Q: The target is a GAF domain-containing protein from the Terrabacteria group: MNKSEKIEGYELLNLQLKGLLSAQNYTLSNLSNASALLNDFLPNQVFVGFYLYNGEQLILGPFQGGVSCVEIKLGAGVCGEAAEKRQTLIVDNVKEHKNYISCDSRALSEIVVPLIKDGELKGVLDLDASKTSFYDDVDQKYLEEFCHILSEMTDWKFF

The starting minibinder is: NKEIKEEIKKLRDTKEYRPAEQFIEIFLYQHPDNEEVQEIAEEALKVLKRMDKRRKEEEKKKQ

The two are predicted to dock like this:
């Protein structure tokens, strides 16, 4: 997938997300479908999903992939660092990242994007790829837009 | 929005068609009177047409 194809695919993805969130407001269902949209769009993903902040730590939410870690403390691993810093983190090679938590040995690179609404952390979006250096500034830009749409349009009520 | 579904069916053999098919059919069917969903579907169709045109041009370069 070349850069122009990736950009247009992200534009379509973000329109699909807006459509999902405009059609209904069930947080669990929308997060589940959001992870499915991403997993269908991006190749070479071994994990696409959410870790949700419960006020103390990140807990595994809806995702696509194999069995994964359930609990992640703030500051721990790439997800915990992104949540604590409230910043997107890109790890080009997980084997070179000192604060890495391995939940799937197939993962070689990672991007984590925080989900923030009204200044409050709601969780993170976590993507792991089976190739090194899979994510770049294009992914960061459009995944940050994806997460902004998701965070703002979700009421974050789980029933 | 019936016109939108027919325009999407004219897009063939594109990986972009599958996400649009799922988006349009599910959302329009389930929310037939939702104007915001209809507007989003129209924007998505414009993107799909641009993607399909680019794909066809790239296939001709490979021939």
């Amino acid at each position: 997938m070349n850069k122009s194809e990736k950009i247009e695919g992200y534009e379509l993805l973000n329109l699909q997300l807006k459509g999902l969130l405009s059609a209904q407001n069930y947080t669990l269902s929308n997060l589940s479908n959001a992870s499915a949209l991403l997993n269908d769009f991006l190749p070479n993903q071994v994990f696409v999903g959410f870790y949700l902040y419960n006020g103390e730590q990140l807990i595994l939410g809806p995702f696509q992939g194999g069995v994964s870690c359930v609990e992640i403390k703030l500051g721990a691993g790439v997800c915990g660092e992104a949540a604590e810093k409230r910043q997107t983190l890109i790890v080009d090679n997980v084997k070179e990242h000192k604060n890495y938590i391995s939940c799937d040995s197939r993962a070689l690179s990672e991007i984590v994007v925080p989900l923030i609404k009204d200044g409050e952390l709601k969780g993170v979006l976590d993507l792991d790829a089976s190739k090194t250096s899979f994510y770049d500034d294009v992914d960061q830009k459009y995944l940050e837009e994806f997460c902004h749409i998701l965070s703002e349009m979700t009421d974050w009520k789980f029933f | 929005n019936k016109e939108i579904k027919e325009e999407i069916k004219k897009l063939r053999d594109t990986k972009e068609y599958r996400p649009a098919e799922q988006f349009i059919e599910i959302f329009l069917y389930q929310h037939p009177d939702n104007e915001e969903v209809q507007e989003i579907a129209e924007e998505a169709l414009k993107v799909l047409k641009r993607m399909d045109k680019r794909r066809k041009e790239e296939e001709k370069k490979k021939q």

Where do they meet?

A: Binder helices 2 and 3 lie against a mostly helical target surface, running from acidic E5, E8 and E11, past L12, L15, Q16, K18, G19 and L20, to S22 and A23. All structures and binding effects here are computed, not measured. Each trial mutates the template, the best design so far.

Q: Is F27→V + M51→K worth synthesizing for tighter binding?

A: No, it is predicted to bind far worse. Binder F27 rests on target G19 and L20, and M51 on target E8. The variant has no reliable pose, so neither mutation can be singled out.

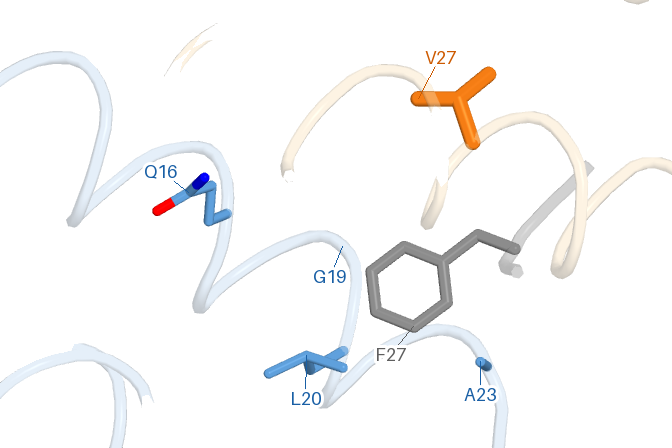
F27→V, with the old side chain gray, the new one orange, and target Q16, G19, L20 and A23 blue. The close-ups each come from a single predicted structure, whose polar contacts are dashed; the text goes by what most predictions agree on, which may be fewer bonds.

Q: Does I40→E + L48→F leave binding better or worse?

A: Far worse, by prediction, with no dependable placement. Binder I40 covers target L15, K18 and G19, while L48 meets target L12. Burying a charge or crowding the leucine could be responsible.

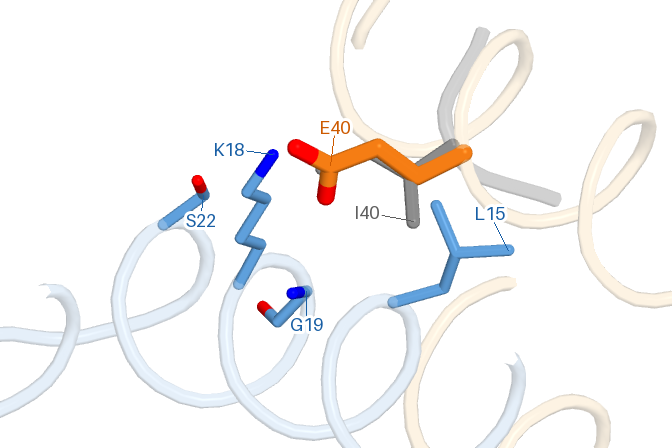
I40→E beside target L15, K18, G19 and S22.

Q: Tag A20→M + F23→W + F27→V: better, worse or tie.

A: Predicted better, and it becomes the template. Binder A20 only grazes target Q16, whereas M20 lies against both L12 and Q16. W23 keeps the contacts with target Q16 and G19, adds L20, and hydrogen-bonds to the Q16 backbone, which a phenyl ring cannot do. V27 still touches target G19 and L20. Binder P19 loses its hydrogen bond, and V47 replaces L48 against target L12. The gain belongs to the three mutations together.

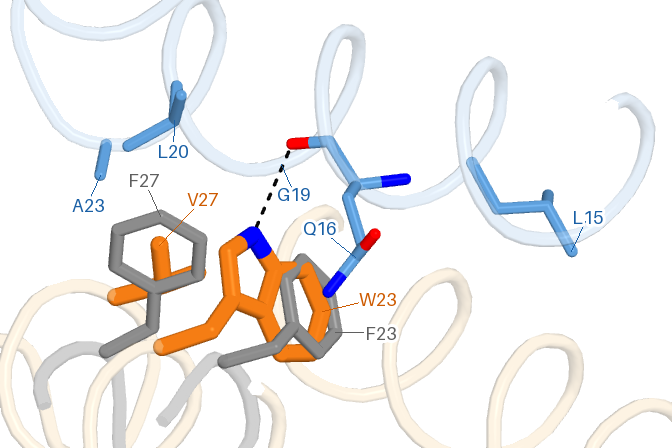
F23→W + F27→V near target Q16, G19, L20 and A23.

Q: Is H31→M + M51→R worth making?

A: Probably not; predicted binding looks unchanged, so the template stays. M31 gives up histidine's hydrogen bonds to target A23 and Q24, and R51 keeps target E8 but loses L12. New contacts, including binder M20 with target L13, may compensate.

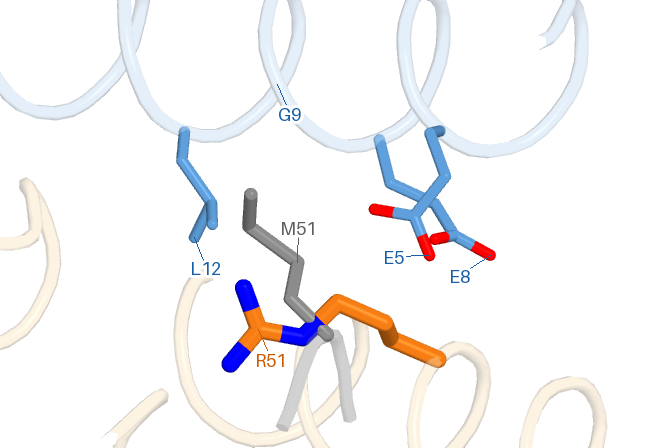
M51→R beside target E5, E8, G9 and L12.

Q: Tell me whether W23→H + V37→I + R50→N helps or hurts.

A: It hurts predicted binding badly, leaving no credible pose. In the template, W23 spans target Q16, G19 and L20, V37 meets target S22 and A23, and R50 pairs with target E11. The smaller ring and the lost charge are both plausible causes.

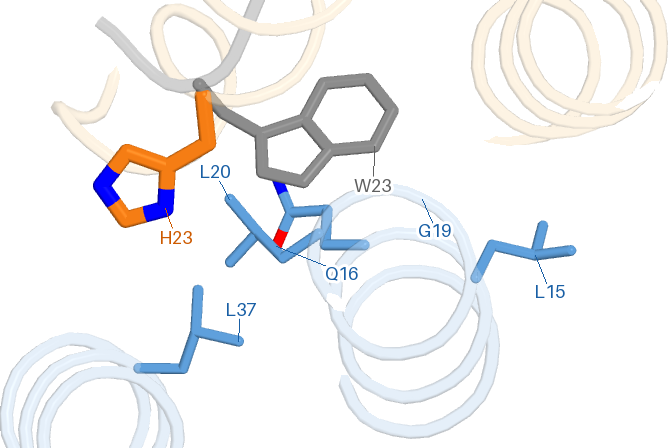
W23→H near target Q16, G19 and L20.

Q: Better, worse or tie for V47→I + M51→P?

A: Far worse in the prediction, with no settled pose. Binder V47 and M51 both touch target L12. Proline lacks the backbone NH that a helix uses for hydrogen bonding, so it may distort helix 3.

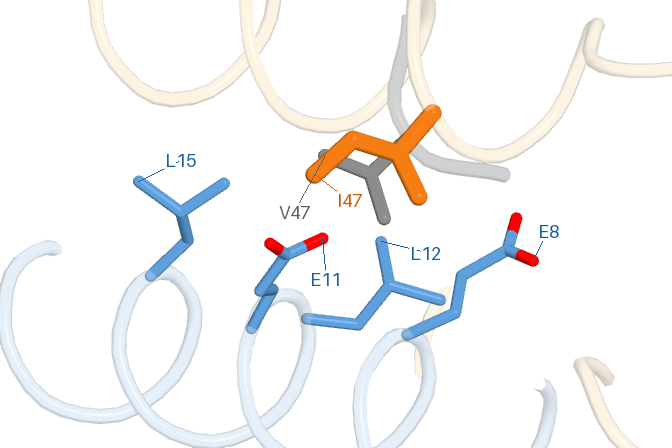
V47→I beside target E8, E11, L12 and L15.

Q: Would M51→Y be worth synthesizing?

A: No, expect much weaker binding. The binder's flexible methionine fits against target E8 and L12. A rigid ring may be too bulky there, though no trustworthy pose is available to show it.

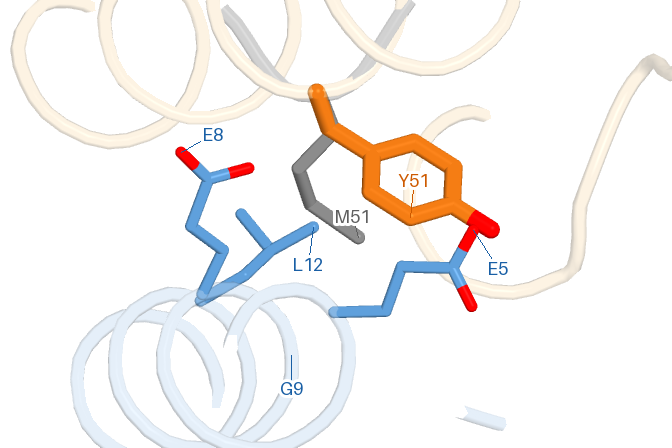
M51→Y near target E5, E8, G9 and L12.

Q: Is binding better or worse with E36→A + R54→P?

A: Worse, as modelled. A36 loses the hydrogen bond to target S22, and P54 loses the salt bridge to target E8. Binder E58 also releases target N2. Polar links thus disappear at both ends of the site.

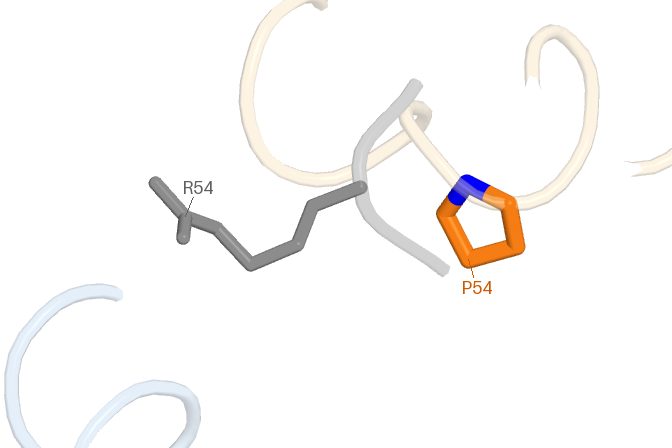
R54→P, with the old binder laid onto the new pose and no target residue close enough to draw.

Q: How would you tag E43→K + M51→I + R54→K?

A: Predicted far worse. K43 still touches target L15 and K54 still pairs with target E8, but I51 loses target L12, and binder E58 its bond to target N2. These modest changes don't fully explain the drop.

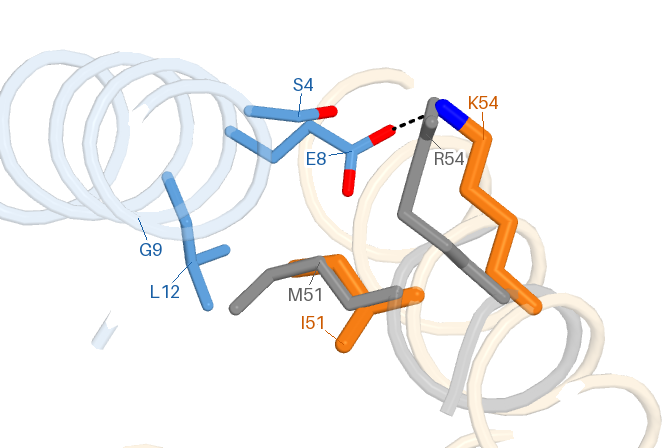
M51→I + R54→K beside target S4, E8, G9 and L12.

Q: Should I make W23→I for tighter binding?

A: No, it is computed to be far worse. Isoleucine reaches the same target residues but cannot hydrogen-bond to the Q16 backbone. Binder N34 and E36 also lose their bonds to target S22, suggesting that the indole helps seat the wider interface.

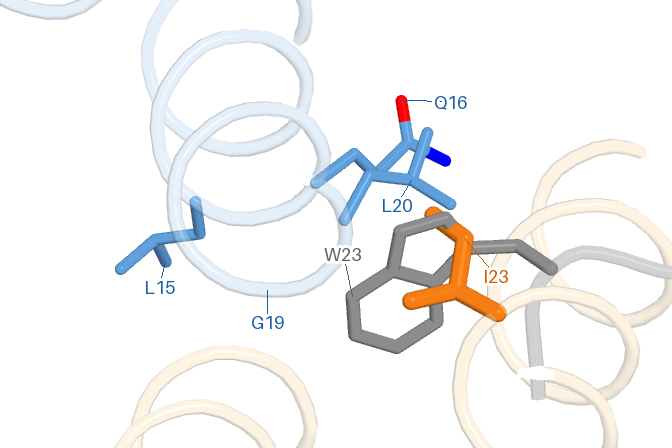
W23→I near target L15, Q16, G19 and L20.

Q: Does L48→A + R50→Y strengthen or weaken binding?

A: It is predicted to weaken it greatly, and the pose is uncertain. Binder L48 only brushes target L12, while R50 forms a salt bridge with target E11. Neutral tyrosine cannot replace that pairing, which may be the larger cost.

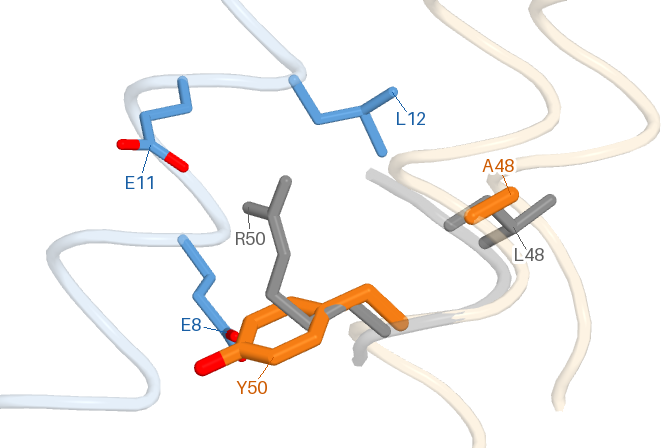
L48→A + R50→Y laid onto the earlier design's pose, beside target E8, E11 and L12.

Q: Tag I40→M: better, worse or tie.

A: Worse, by prediction. Methionine holds target K18 and G19 but loses L15, and binder E58 lets go of target N2. A more flexible chain may fill this spot less snugly.

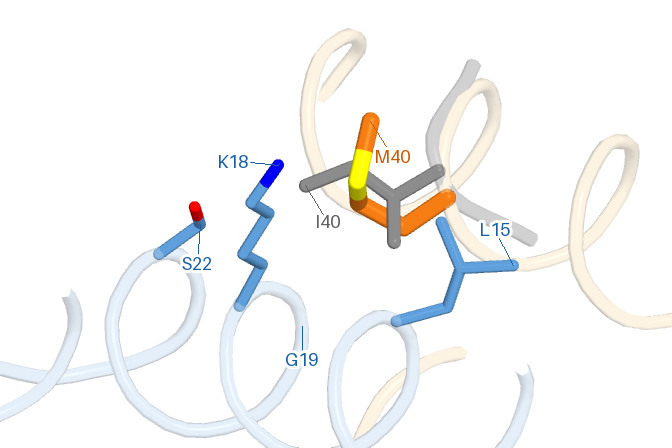
I40→M near target L15, K18, G19 and S22.

Q: Is I40→Y worth synthesizing?

A: Yes, likely; predicted binding improves, and this becomes the template. Tyrosine also holds target K18 and G19 without L15, so losing L15 need not be harmful. Its flat ring may suit the surface left open by glycine's lack of a side chain. Binder L48 regains target L12, while M20, W23 and V27 lose touch with target L12, L20 and G19, respectively.

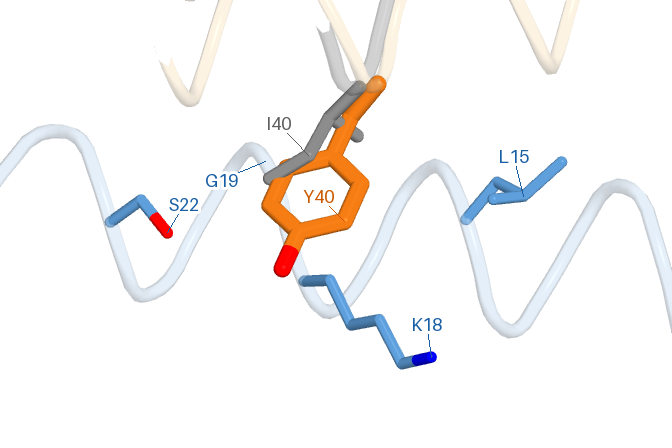
I40→Y near target L15, K18, G19 and S22.

Q: Does M20→F + Y40→Q leave binding better or worse?

A: Far worse, as computed. F20 trades target Q16 for L12, which binder E16 stops touching. Q40 keeps tyrosine's partners and adds hydrogen bonds to target S22 and the G19 backbone. Extra hydrogen bonds evidently don't guarantee a gain.

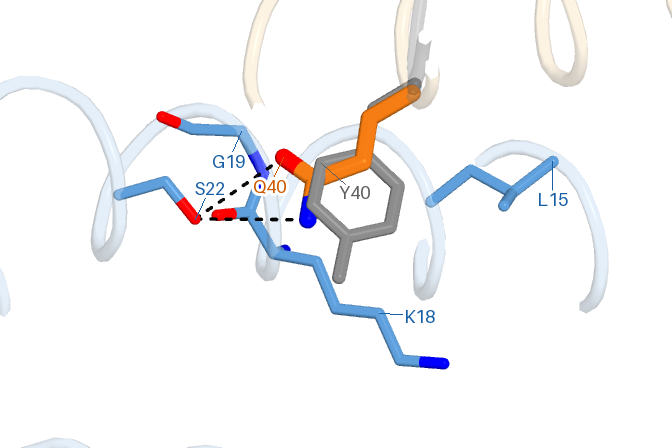
Y40→Q beside target L15, K18, G19 and S22.

Q: Better, worse or tie for M20→L?

A: Predicted far worse. Leucine still meets target Q16, while binder L48 loses target L12 and W23 regains target L20. The contacts explain little; leucine's branched shape may fit less well.

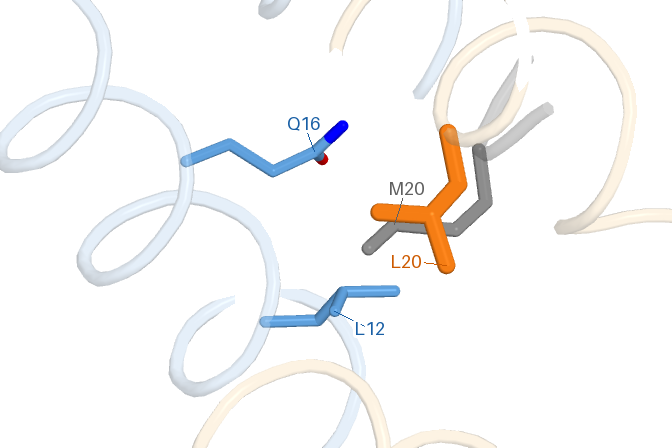
M20→L beside target L12 and Q16.

Q: Is Q30→L worth making?

A: No, it is expected to bind worse. Neither residue at this binder loop position holds on to the target, and W23 even regains target L20, so the contacts offer no explanation.

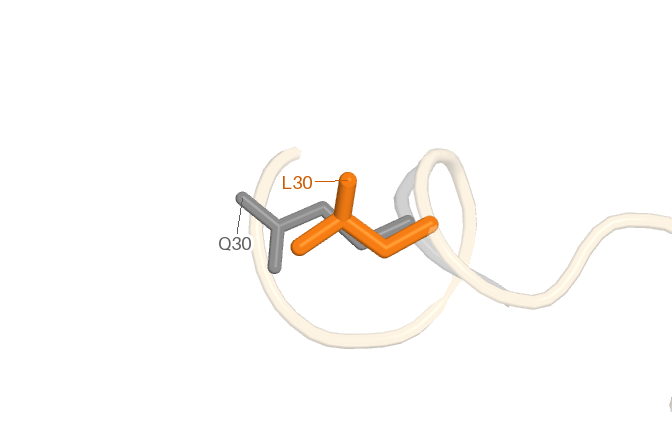
Q30→L, with no target residue close enough to draw.

Q: Tell me whether V47→M + M51→R helps or hurts.

A: It hurts predicted binding greatly. M47 adds target L15 to E11 and L12, and R51 adds target L12 to E8. However, binder R50 loses its salt bridge to target E11, and binder E16 leaves target L12. Since R51 also appears in the earlier tie, crowding by M47 is plausible but unproven.

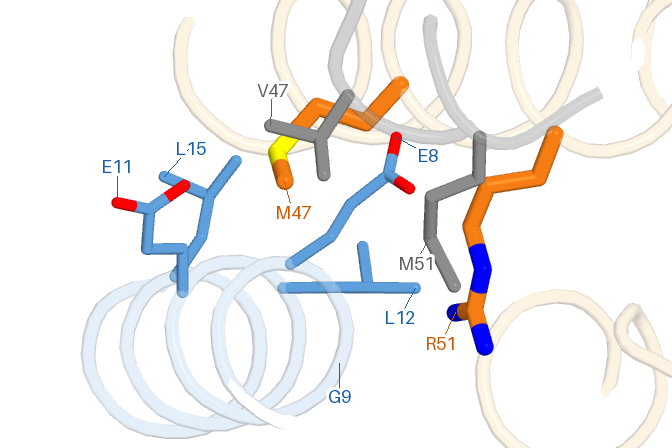
V47→M + M51→R near target E8, E11, L12 and L15.

Q: Which tag fits M51→I?

A: Worse, in the prediction. Isoleucine keeps target E8, and binder W23 and V27 gain contacts, but L48 comes off target L12. Branching next to the backbone may suit this helix position poorly.

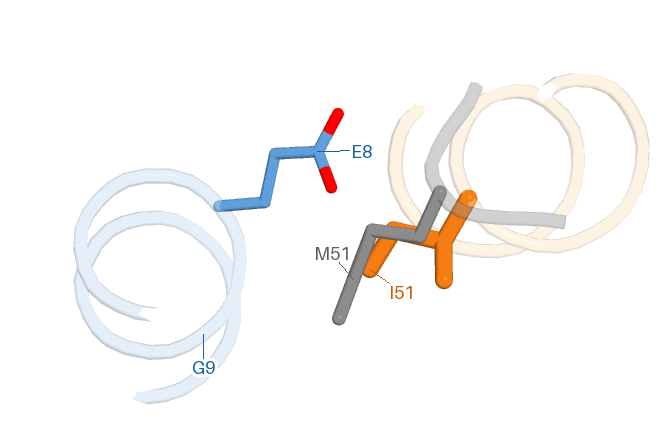
M51→I beside target E8 and G9.

Q: Is I24→A + E59→Q worth synthesizing?

A: Yes, likely; it is predicted to bind better and becomes the template. Neither position, in binder helices 2 and 3, touches the target consistently before or after. V27 regains target G19, while M20 leaves target Q16 and H31 loses its bond to target Q24. The contacts don't explain the gain, which may be indirect.

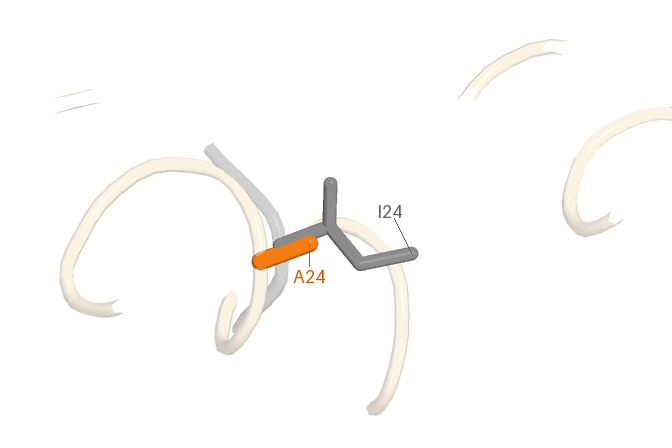
I24→A, with no target residue close enough to draw.

Q: Which design is best overall?

A: The one carrying A20→M + F23→W + I24→A + F27→V + I40→Y + E59→Q. Its interface is confidently modelled, and it is predicted to bind far better than the start: NKEIKEEIKKLRDTKEYRPMEQWAEIVLYQHPDNEEVQEYAEEALKVLKRMDKRRKEEQKKKQ

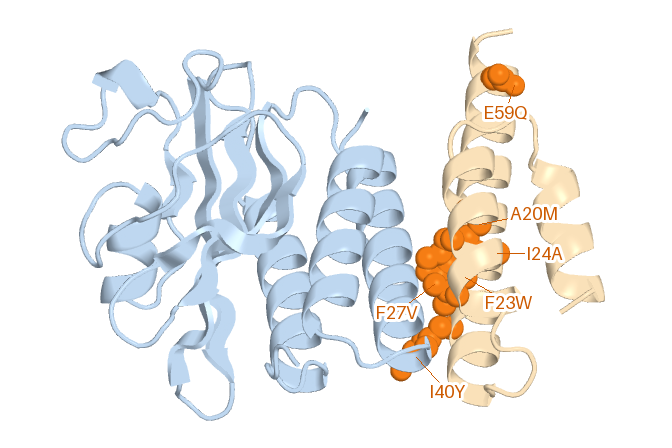
The final complex, with the target pale blue, the binder pale orange, and side chains that differ from the start as orange spheres.

Q: What does this target want from a binder?

A: The predictions favor aromatic rings around target G19: tryptophan at binder position 23, bonding to the target Q16 backbone, and tyrosine at 40. Nearby, valines at 27 and 37 cover target G19, L20, S22 and A23, while binder H31 and N34 bond to the target backbone.

Along helix 3, the favored design sets binder E43, A44, V47 and L48 against target L15 and L12, then pairs R50, R54 and R55 with target E11, E8 and E5. Methionine is preferred at binder positions 20 and 51, although M20 ends without a firm contact.

Taken singly, the substitutions to avoid are leucine at 20 or 30, isoleucine at 23, methionine at 40, and tyrosine or isoleucine at 51. Prolines in helix 3 and replacements for R50 also fare poorly in the predictions, though they appear only alongside other mutations.